Client: What chemical problem does this site on a bacterial DNA methyltransferase pose for a binder?

Consultant: It mixes loops rich in arginine and lysine with exposed hydrophobic side chains and open backbone. A binder has to cover the greasy parts while finding partners for the charged and polar groups beside them.

Client: Here is the target: MTKLYNLKRQKQTRRRLRRDRTKAEAILWSRLRNRQLGYKFRRQYGIGKYVVDFCCPSVKLVVELDGGIHNSPEQAIKDRRRQKFLEDLGLRVKRYLNKDVASNLDDVLKDLFKVCKDLSVGEE

And here is the starting design, a 68-residue minibinder that meets it with two helices: GEEDDEEDDIEDLRDMAKMAIDIMRRIKRTSNKKTRRRLFNQLIEFAKSFFEKVLRAARRRARRRRRQ

Here is the predicted structure of the unmutated complex.
């Protein structure tokens, strides 16, 4: 009985997290698309065997949305491998919390614009 | 529109090509054997995704021509 309740609770948590990520992704994309920050962003962008949430290839920036939940040791290893691959390609990875996209969107956009600007100037 | 999508595909492929060239330059100037091997493996993984994007862009163009 306790094991069954725990499995049901875990399933509901995964469904909620998926909905929150989907909402945050849509919110951010609505402000990134069509060069609205002055840079071309692409969503669900394939780089090698990985798909990243957003990418601005011209300044080599990857943007990832984060739910803020601590992962298993196995997932942490996978996350480090993904990070290393992106960095080996010269990509900068910037992460924002889903809650910040939902509740502090203007601050996220100001930070993203500054990051893009800094990367375009510092490119060597 | 659909012509904007074709220009987007070309721009994307150009950007990916620039990234590949940058990796090749790093491989050429790296003396550390372990780092050079790692970068070469990453370049191969990147090239697979580039090739897939080329095929998708070609398929989108073919679909557009059939609709005309």
């Amino acid at each position: 009985m306790t094991k069954l309740y725990n499995l049901k609770r875990q399933k509901q948590t995964r469904r909620r997290l998926r909905r929150d990520r989907t909402k945050a992704e849509a919110i951010l994309w609505s402000r990134l698309r069509n060069r609205q920050l002055g840079y071309k962003f692409r969503r669900q962008y394939g780089i090698g065997k990985y798909v990243v949430d957003f990418c601005c290839p011209s300044v080599k920036l990857v943007v990832e949305l984060d739910g803020g939940i601590h992962n298993s040791p196995e997932q942490a290893i996978k996350d480090r491998r993904r990070q290393k691959f992106l960095e080996d390609l010269g990509l900068r990875v910037k992460r924002y919390l889903n809650k910040d996209v939902a509740s502090n969107l203007d601050d996220v956009l100001k930070d993203l614009f500054k990051v893009c600007k800094d990367l375009s100037v510092g490119e060597e | 529109g659909e012509e904007d999508d074709e220009e987007d595909d070309i721009e994307d492929l150009r950007d990916m090509a620039k990234m590949a060239i940058d990796i090749m330059r790093r491989i050429k100037r790296t003396s550390n054997k372990k780092t050079r091997r790692r970068l070469f493996n990453q370049l191969i993984e990147f090239a697979k995704s580039f090739f897939e994007k080329v095929l998708r862009a070609a398929r989108r163009r073919a679909r557009r021509r059939r609709r005309q």

Consultant: All the structures and outcomes we discuss are computed predictions, and none is measured.

Client: The first step puts E11T, I23W and K53Y into the binder. How would they change the interaction with the target?

Consultant: They are predicted to weaken it greatly. In the starting design, E11 on helix 1 forms a salt bridge with target R35, and I23 rests against target L89. On helix 2, K53 lies against target Y45 and G46, hydrogen bonding to the G46 backbone. The variant has no reliable placement on the target, so no single edit can be blamed. The starting design stays.

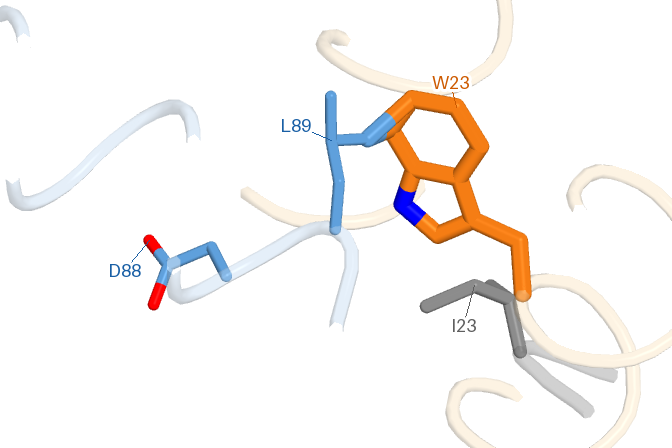
I23W is shown near target D88 and L89, with the old side chain gray, the new one orange and the target's residues blue. In every panel, a dashed line is a polar contact in that particular model; the text follows the consensus of the predictions, so the two can differ.

Client: Can D12Q, M19I and I23H, all on helix 1, be regarded as beneficial for engaging the target?

Consultant: Yes, together they are predicted to help. Binder Q12 gives up the aspartate's salt bridge with target R42, but still lies against R42 and Y45 and hydrogen bonds to Y45. Where M19 only grazes the target, I19 settles against its K60 and L89. H23 keeps the contact with target L89 and adds a hydrogen bond to the D88 backbone, while binder K53 loses its packing against target G46. A closer fit around L89 may explain the gain, though this step isolates no edit. All three carry forward in the best design so far.

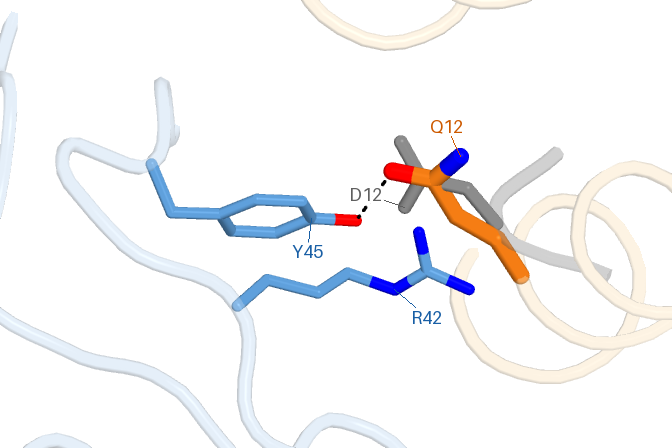
D12Q is shown with target R42 and Y45.

Client: Should Q12I go into the next round?

Consultant: No, it is predicted to undermine binding badly. Isoleucine touches target K40, R42, Y45 and P57, but cannot hydrogen bond to Y45, and binder D8 loses its backbone hydrogen bond with target R42. I infer that a purely hydrocarbon side chain suits these charged and polar neighbors poorly. Q12 stays.

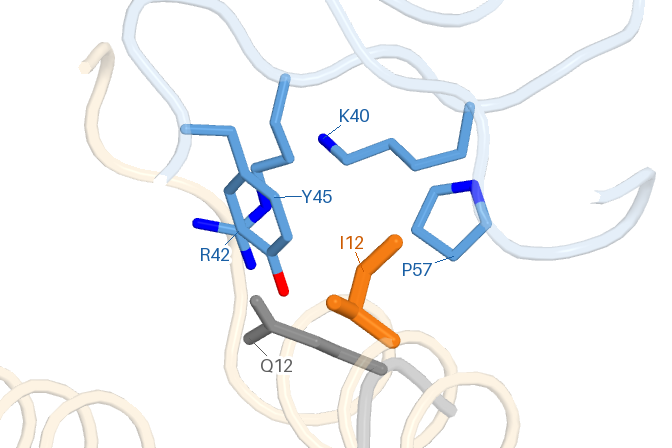
Q12I is shown among target K40, R42, Y45 and P57.

Client: What is the expected binding outcome of F46D, on helix 2?

Consultant: Binding is expected to be much diminished. Binder F46 covers target I47 and L89, and with aspartate there is no dependable bound arrangement. A short, charged side chain would presumably leave that greasy patch uncovered and be costly to pull out of water. F46 is kept.

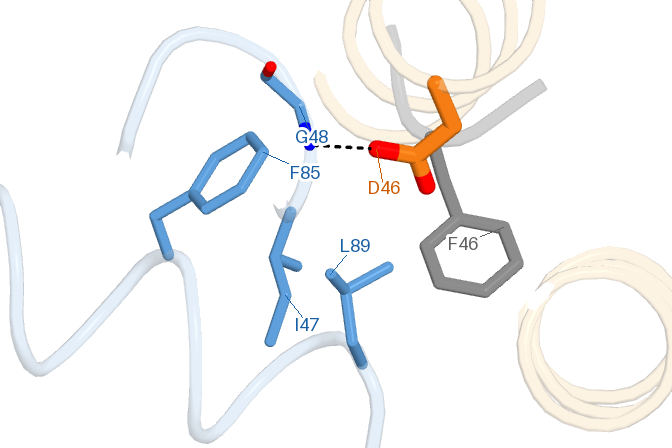
F46D is shown with target I47, G48, F85 and L89.

Client: Were the binder to carry F46Y, how would it fare relative to the best design so far?

Consultant: Far worse, by the prediction. Tyrosine still contacts target I47 and L89. Elsewhere, binder D8 and R26 gain salt bridges with target R42 and D88 respectively, while binder Q12 loses its hydrogen bond to target Y45. The contacts don't readily explain so large a drop, but the added hydroxyl may fit poorly in a snug, nonpolar spot. The edit is dropped.

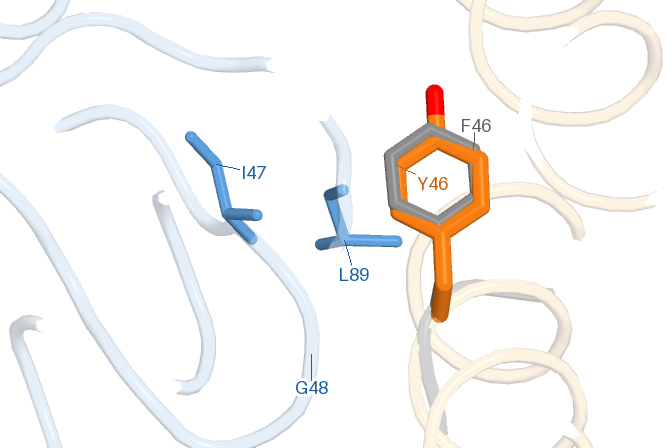
F46Y is shown beside target I47, G48 and L89.

Client: Does the Q12F variant outperform the best design so far?

Consultant: No, it is predicted to underperform. Phenylalanine still rests on target R42 and Y45 and also reaches P57, but gives up glutamine's hydrogen bond to Y45. Binder K53 regains contact with target G46, while binder K18 loses a salt bridge with target E123 and binder S49 parts from target I47. As with isoleucine, extra packing seems not to make up for the missing polar group. Q12 stays.

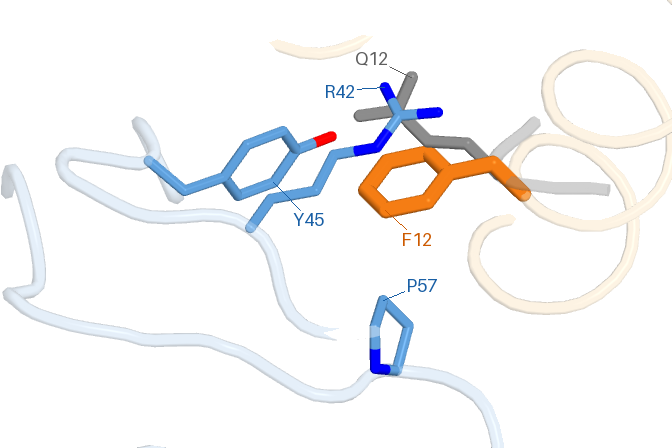
Q12F is shown with target R42, Y45 and P57.

Client: How would R38F change the interaction?

Consultant: It is predicted to make little difference. R38, on binder helix 2, pairs with target D88 but also sits near the positive charge of target K84. Phenylalanine exchanges both for packing against K84. Binder E45 gains a hydrogen bond to the target's K49 backbone, and binder L39 loses touch with D88. The gains and losses plausibly cancel, and R38 remains.

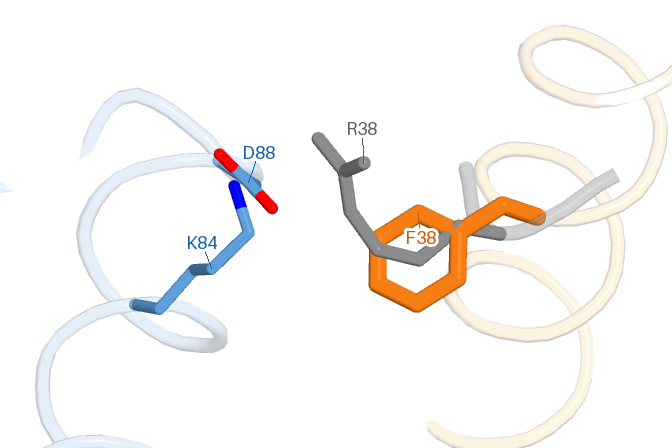
R38F is shown with target K84 and D88.

Client: Can Q42W be regarded as beneficial?

Consultant: No, it is sharply detrimental, according to the prediction. Q42, on binder helix 2, fits against target F85 and D88 and hydrogen bonds to D88. The tryptophan variant finds no convincing way to dock. Its rigid rings are probably too bulky here and unable to reproduce the amide's bonding geometry, so Q42 stays.

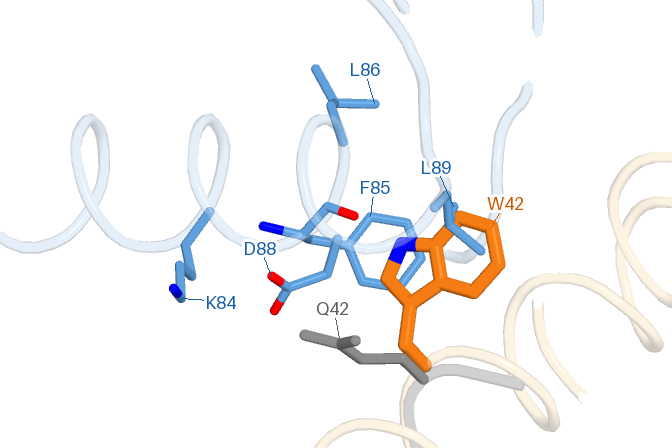
Q42W is shown with the variant laid onto the earlier design's pose, near target K84, F85, L86, D88 and L89.

Client: Should Q12D, a return to the starting residue, go into the next round?

Consultant: It is optional, as computed binding seems unaffected. Aspartate restores the salt bridge with target R42 and keeps both the packing and the hydrogen bond to target Y45, while binder S49 loses contact with target I47. This suggests that the earlier gain comes from M19I, I23H or both. The design keeps Q12.

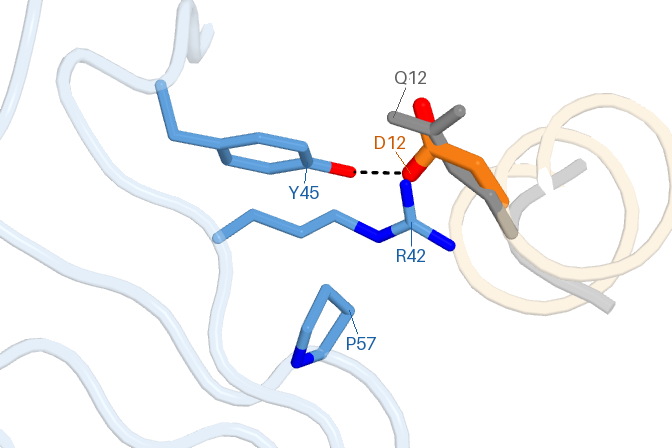
Q12D is shown with target R42, Y45 and P57.

Client: What is the expected outcome of K18Q?

Consultant: Predicted binding is about unchanged. K18, on binder helix 1, forms a salt bridge with target E123, whereas glutamine makes no lasting contact. Charge pairs at the rim of an interface often add little because water competes for both partners, which may be the case here. K18 is retained.

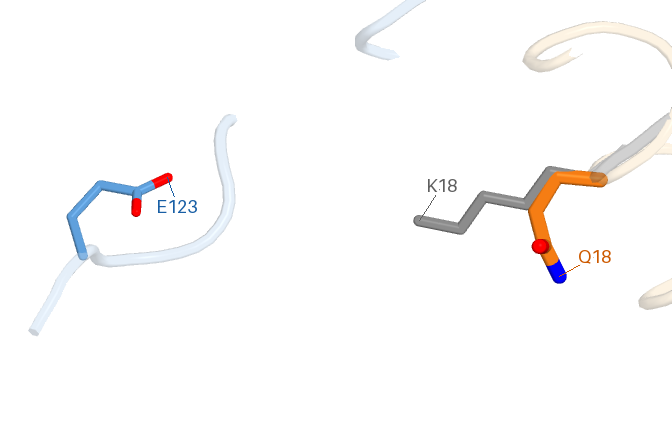
K18Q is shown with target E123.

Client: Were the binder to carry D8W, how would it fare?

Consultant: Binding is expected to fall steeply. D8, early in binder helix 1, has a salt bridge with target K40 and a backbone hydrogen bond with target R42. Tryptophan loses both and merely brushes target Y45, and binder S49 comes away from target I47. A small acid appears to suit this basic loop much better than a large aromatic. D8 stays.

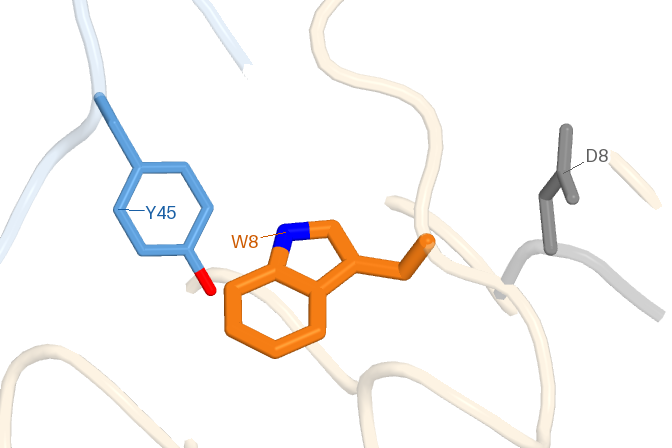
D8W is shown near target Y45, with the old binder laid onto the new pose.

Client: Does the S49T variant outperform the best design so far?

Consultant: No, its predicted binding is far worse. S49, on binder helix 2, nestles against target I47 and G48 and hydrogen bonds to the G48 backbone. Threonine keeps that bond but loses the packing. The hydrogen bonds from binder Q12 to target Y45 and from binder K53 to target G46 also go, though binder D8 gains a salt bridge with target R42. The extra methyl may wedge the helix away where it runs close to the target's backbone. S49 is kept.

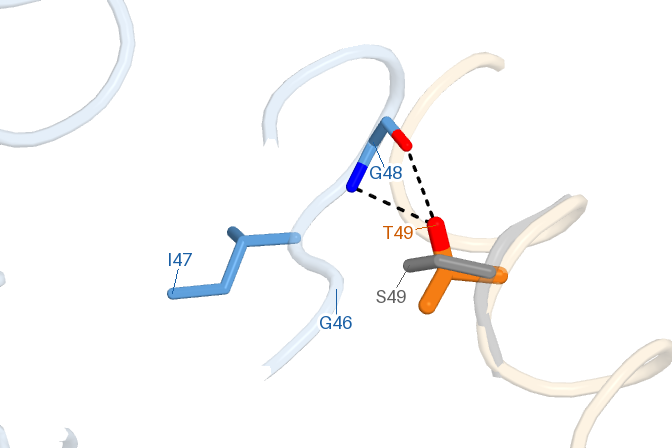
S49T is shown against target G46, I47 and G48.

Client: How would K53H change the interaction?

Consultant: It is predicted to strengthen it. Histidine, like lysine, lies against target Y45 and hydrogen bonds to the G46 backbone. Far away, binder E2 gains a salt bridge with target R33, and binder D4 pairs with target K40 and R42, while binder D8 and K18 lose their bridges to target K40 and E123. A compact ring may hold the same local contacts with less loss of flexibility, though the contacts don't settle the cause. K53H carries forward.

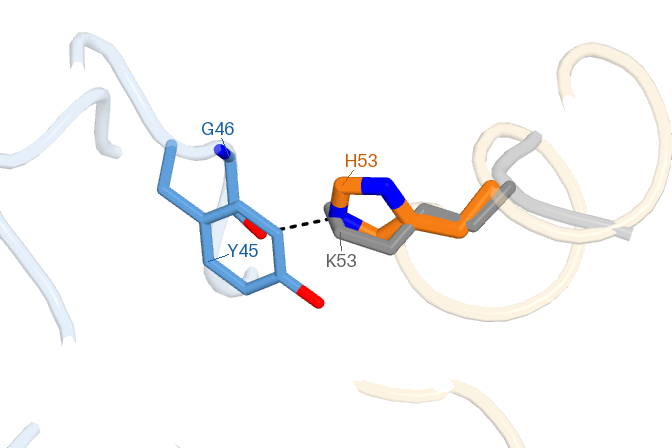
K53H is shown with target Y45 and G46.

Client: Can E45L be regarded as beneficial?

Consultant: No, it is modelled as detrimental. At this helix 2 position, both glutamate and leucine lean on target F85, so the greasier side chain gains no new partner. The distant bridge from binder E2 to target R33 disappears, but that is an uncertain explanation. Removing a negative charge near a basic surface may also matter. E45 remains.

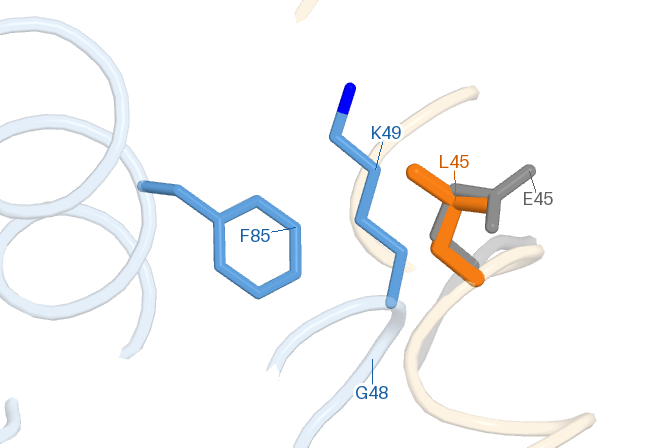
E45L is shown near target G48, K49 and F85.

Client: Should F46H go into the next round?

Consultant: No, it is predicted to undermine binding severely. With histidine replacing the ring that covers target I47 and L89, the binder has no trustworthy docked position. Aspartate, tyrosine and histidine all bring polar groups to this patch, which suggests that it needs a nonpolar partner and that aromatic character alone is not enough. F46 stays.

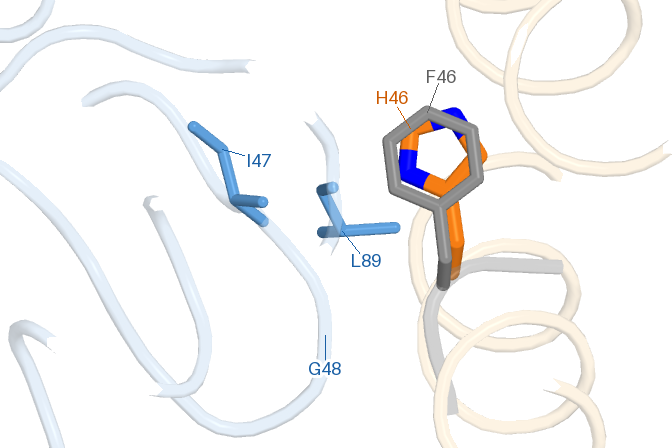
F46H is shown with target I47, G48 and L89.

Client: What is the expected outcome of E45L, F46H and V54A together?

Consultant: Predicted binding is greatly diminished, and no credible complex emerges. Before the edits, binder E45 contacts target F85, F46 covers target I47 and L89, and V54, also on helix 2, has no regular partner on the target. F46H alone gives a similar failure, so it could account for this one, while the effect of V54A is unknown. None is kept.

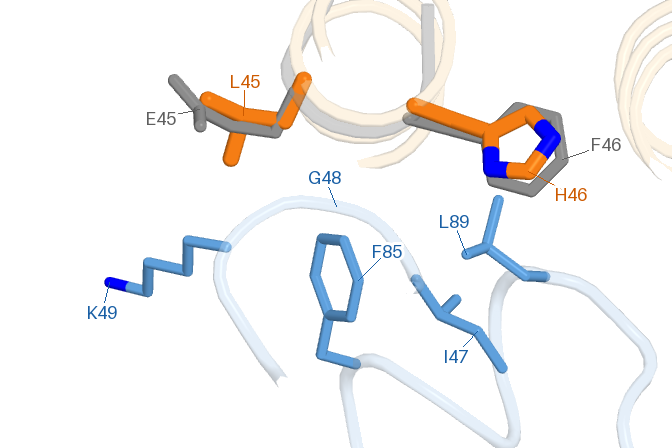
F46H and E45L are shown with target I47, G48, K49, F85 and L89.

Client: Were the binder to carry Q12D now that it has H53, how would it fare?

Consultant: It is predicted to be on par with the best design so far. Here Q12 touches and hydrogen bonds to target R42 and Y45, whereas D12 forms a salt bridge with R42 and touches target P57. Binder D8 regains target K40 and binder I19 reaches target L91, while binder E2 and D4 lose their salt bridges. So neither those bridges nor the bond to Y45 looks indispensable when other contacts replace them. Q12 stays.

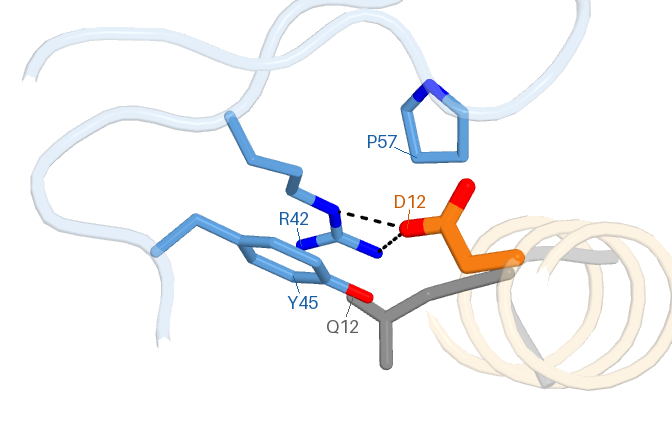
Q12D is shown beside target R42, Y45 and P57.

Client: Does the M16L variant outperform the best design so far?

Consultant: Yes, it is predicted to bind better. At this helix 1 position, both methionine and leucine rest on target Y45, so the contacts don't explain the gain. Leucine is less flexible and favors helices, and it may offer the ring a steadier surface. M16L carries forward.

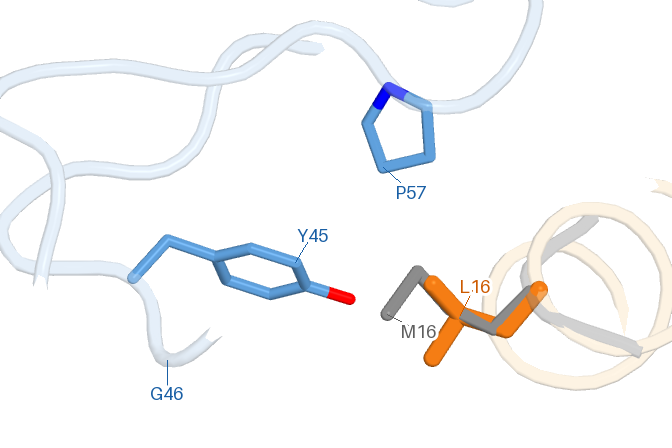
M16L is shown with target Y45, G46 and P57.

Client: Which design is best overall?

Consultant: The one carrying D12Q, M16L, M19I, I23H and K53H. It is predicted to bind far better than the start, with a confidently modelled interface. Its sequence is: GEEDDEEDDIEQLRDLAKIAIDHMRRIKRTSNKKTRRRLFNQLIEFAKSFFEHVLRAARRRARRRRRQ

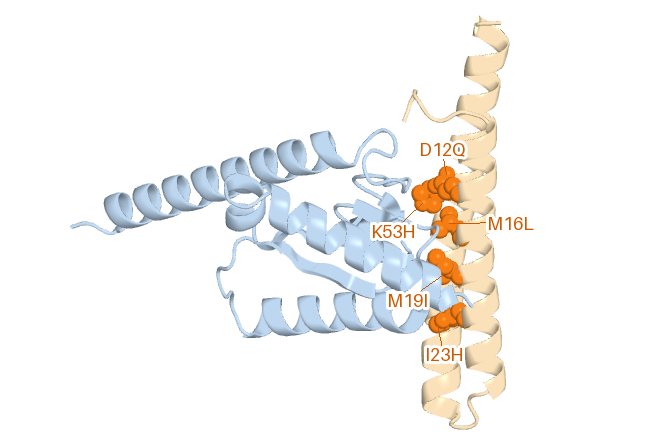
The whole final complex is shown with the target pale blue, the binder pale orange and the side chains that differ from the start as orange spheres.

Client: So what does this target want from a binder?

Consultant: The predictions favor a closely fitted hydrophobic center, with binder F46 on target I47 and L89, and binder L16 and H53 on target Y45. H53 also bonds to the target's backbone, as does S49, where serine's small size seems important. Binder I19 and H23 are favored around target L89, though their separate contributions are unknown.

Around that center, they favor polar partners: binder Q42 for target D88, an acid at position 8 for the basic loop, glutamine or aspartate at 12 beside target R42, and glutamate over leucine at 45. The charges of binder K18 and R38 look replaceable. The predictions argue against polar groups at 46, extra bulk at 49, tryptophan at 8 or 42, and hydrophobic side chains at 12.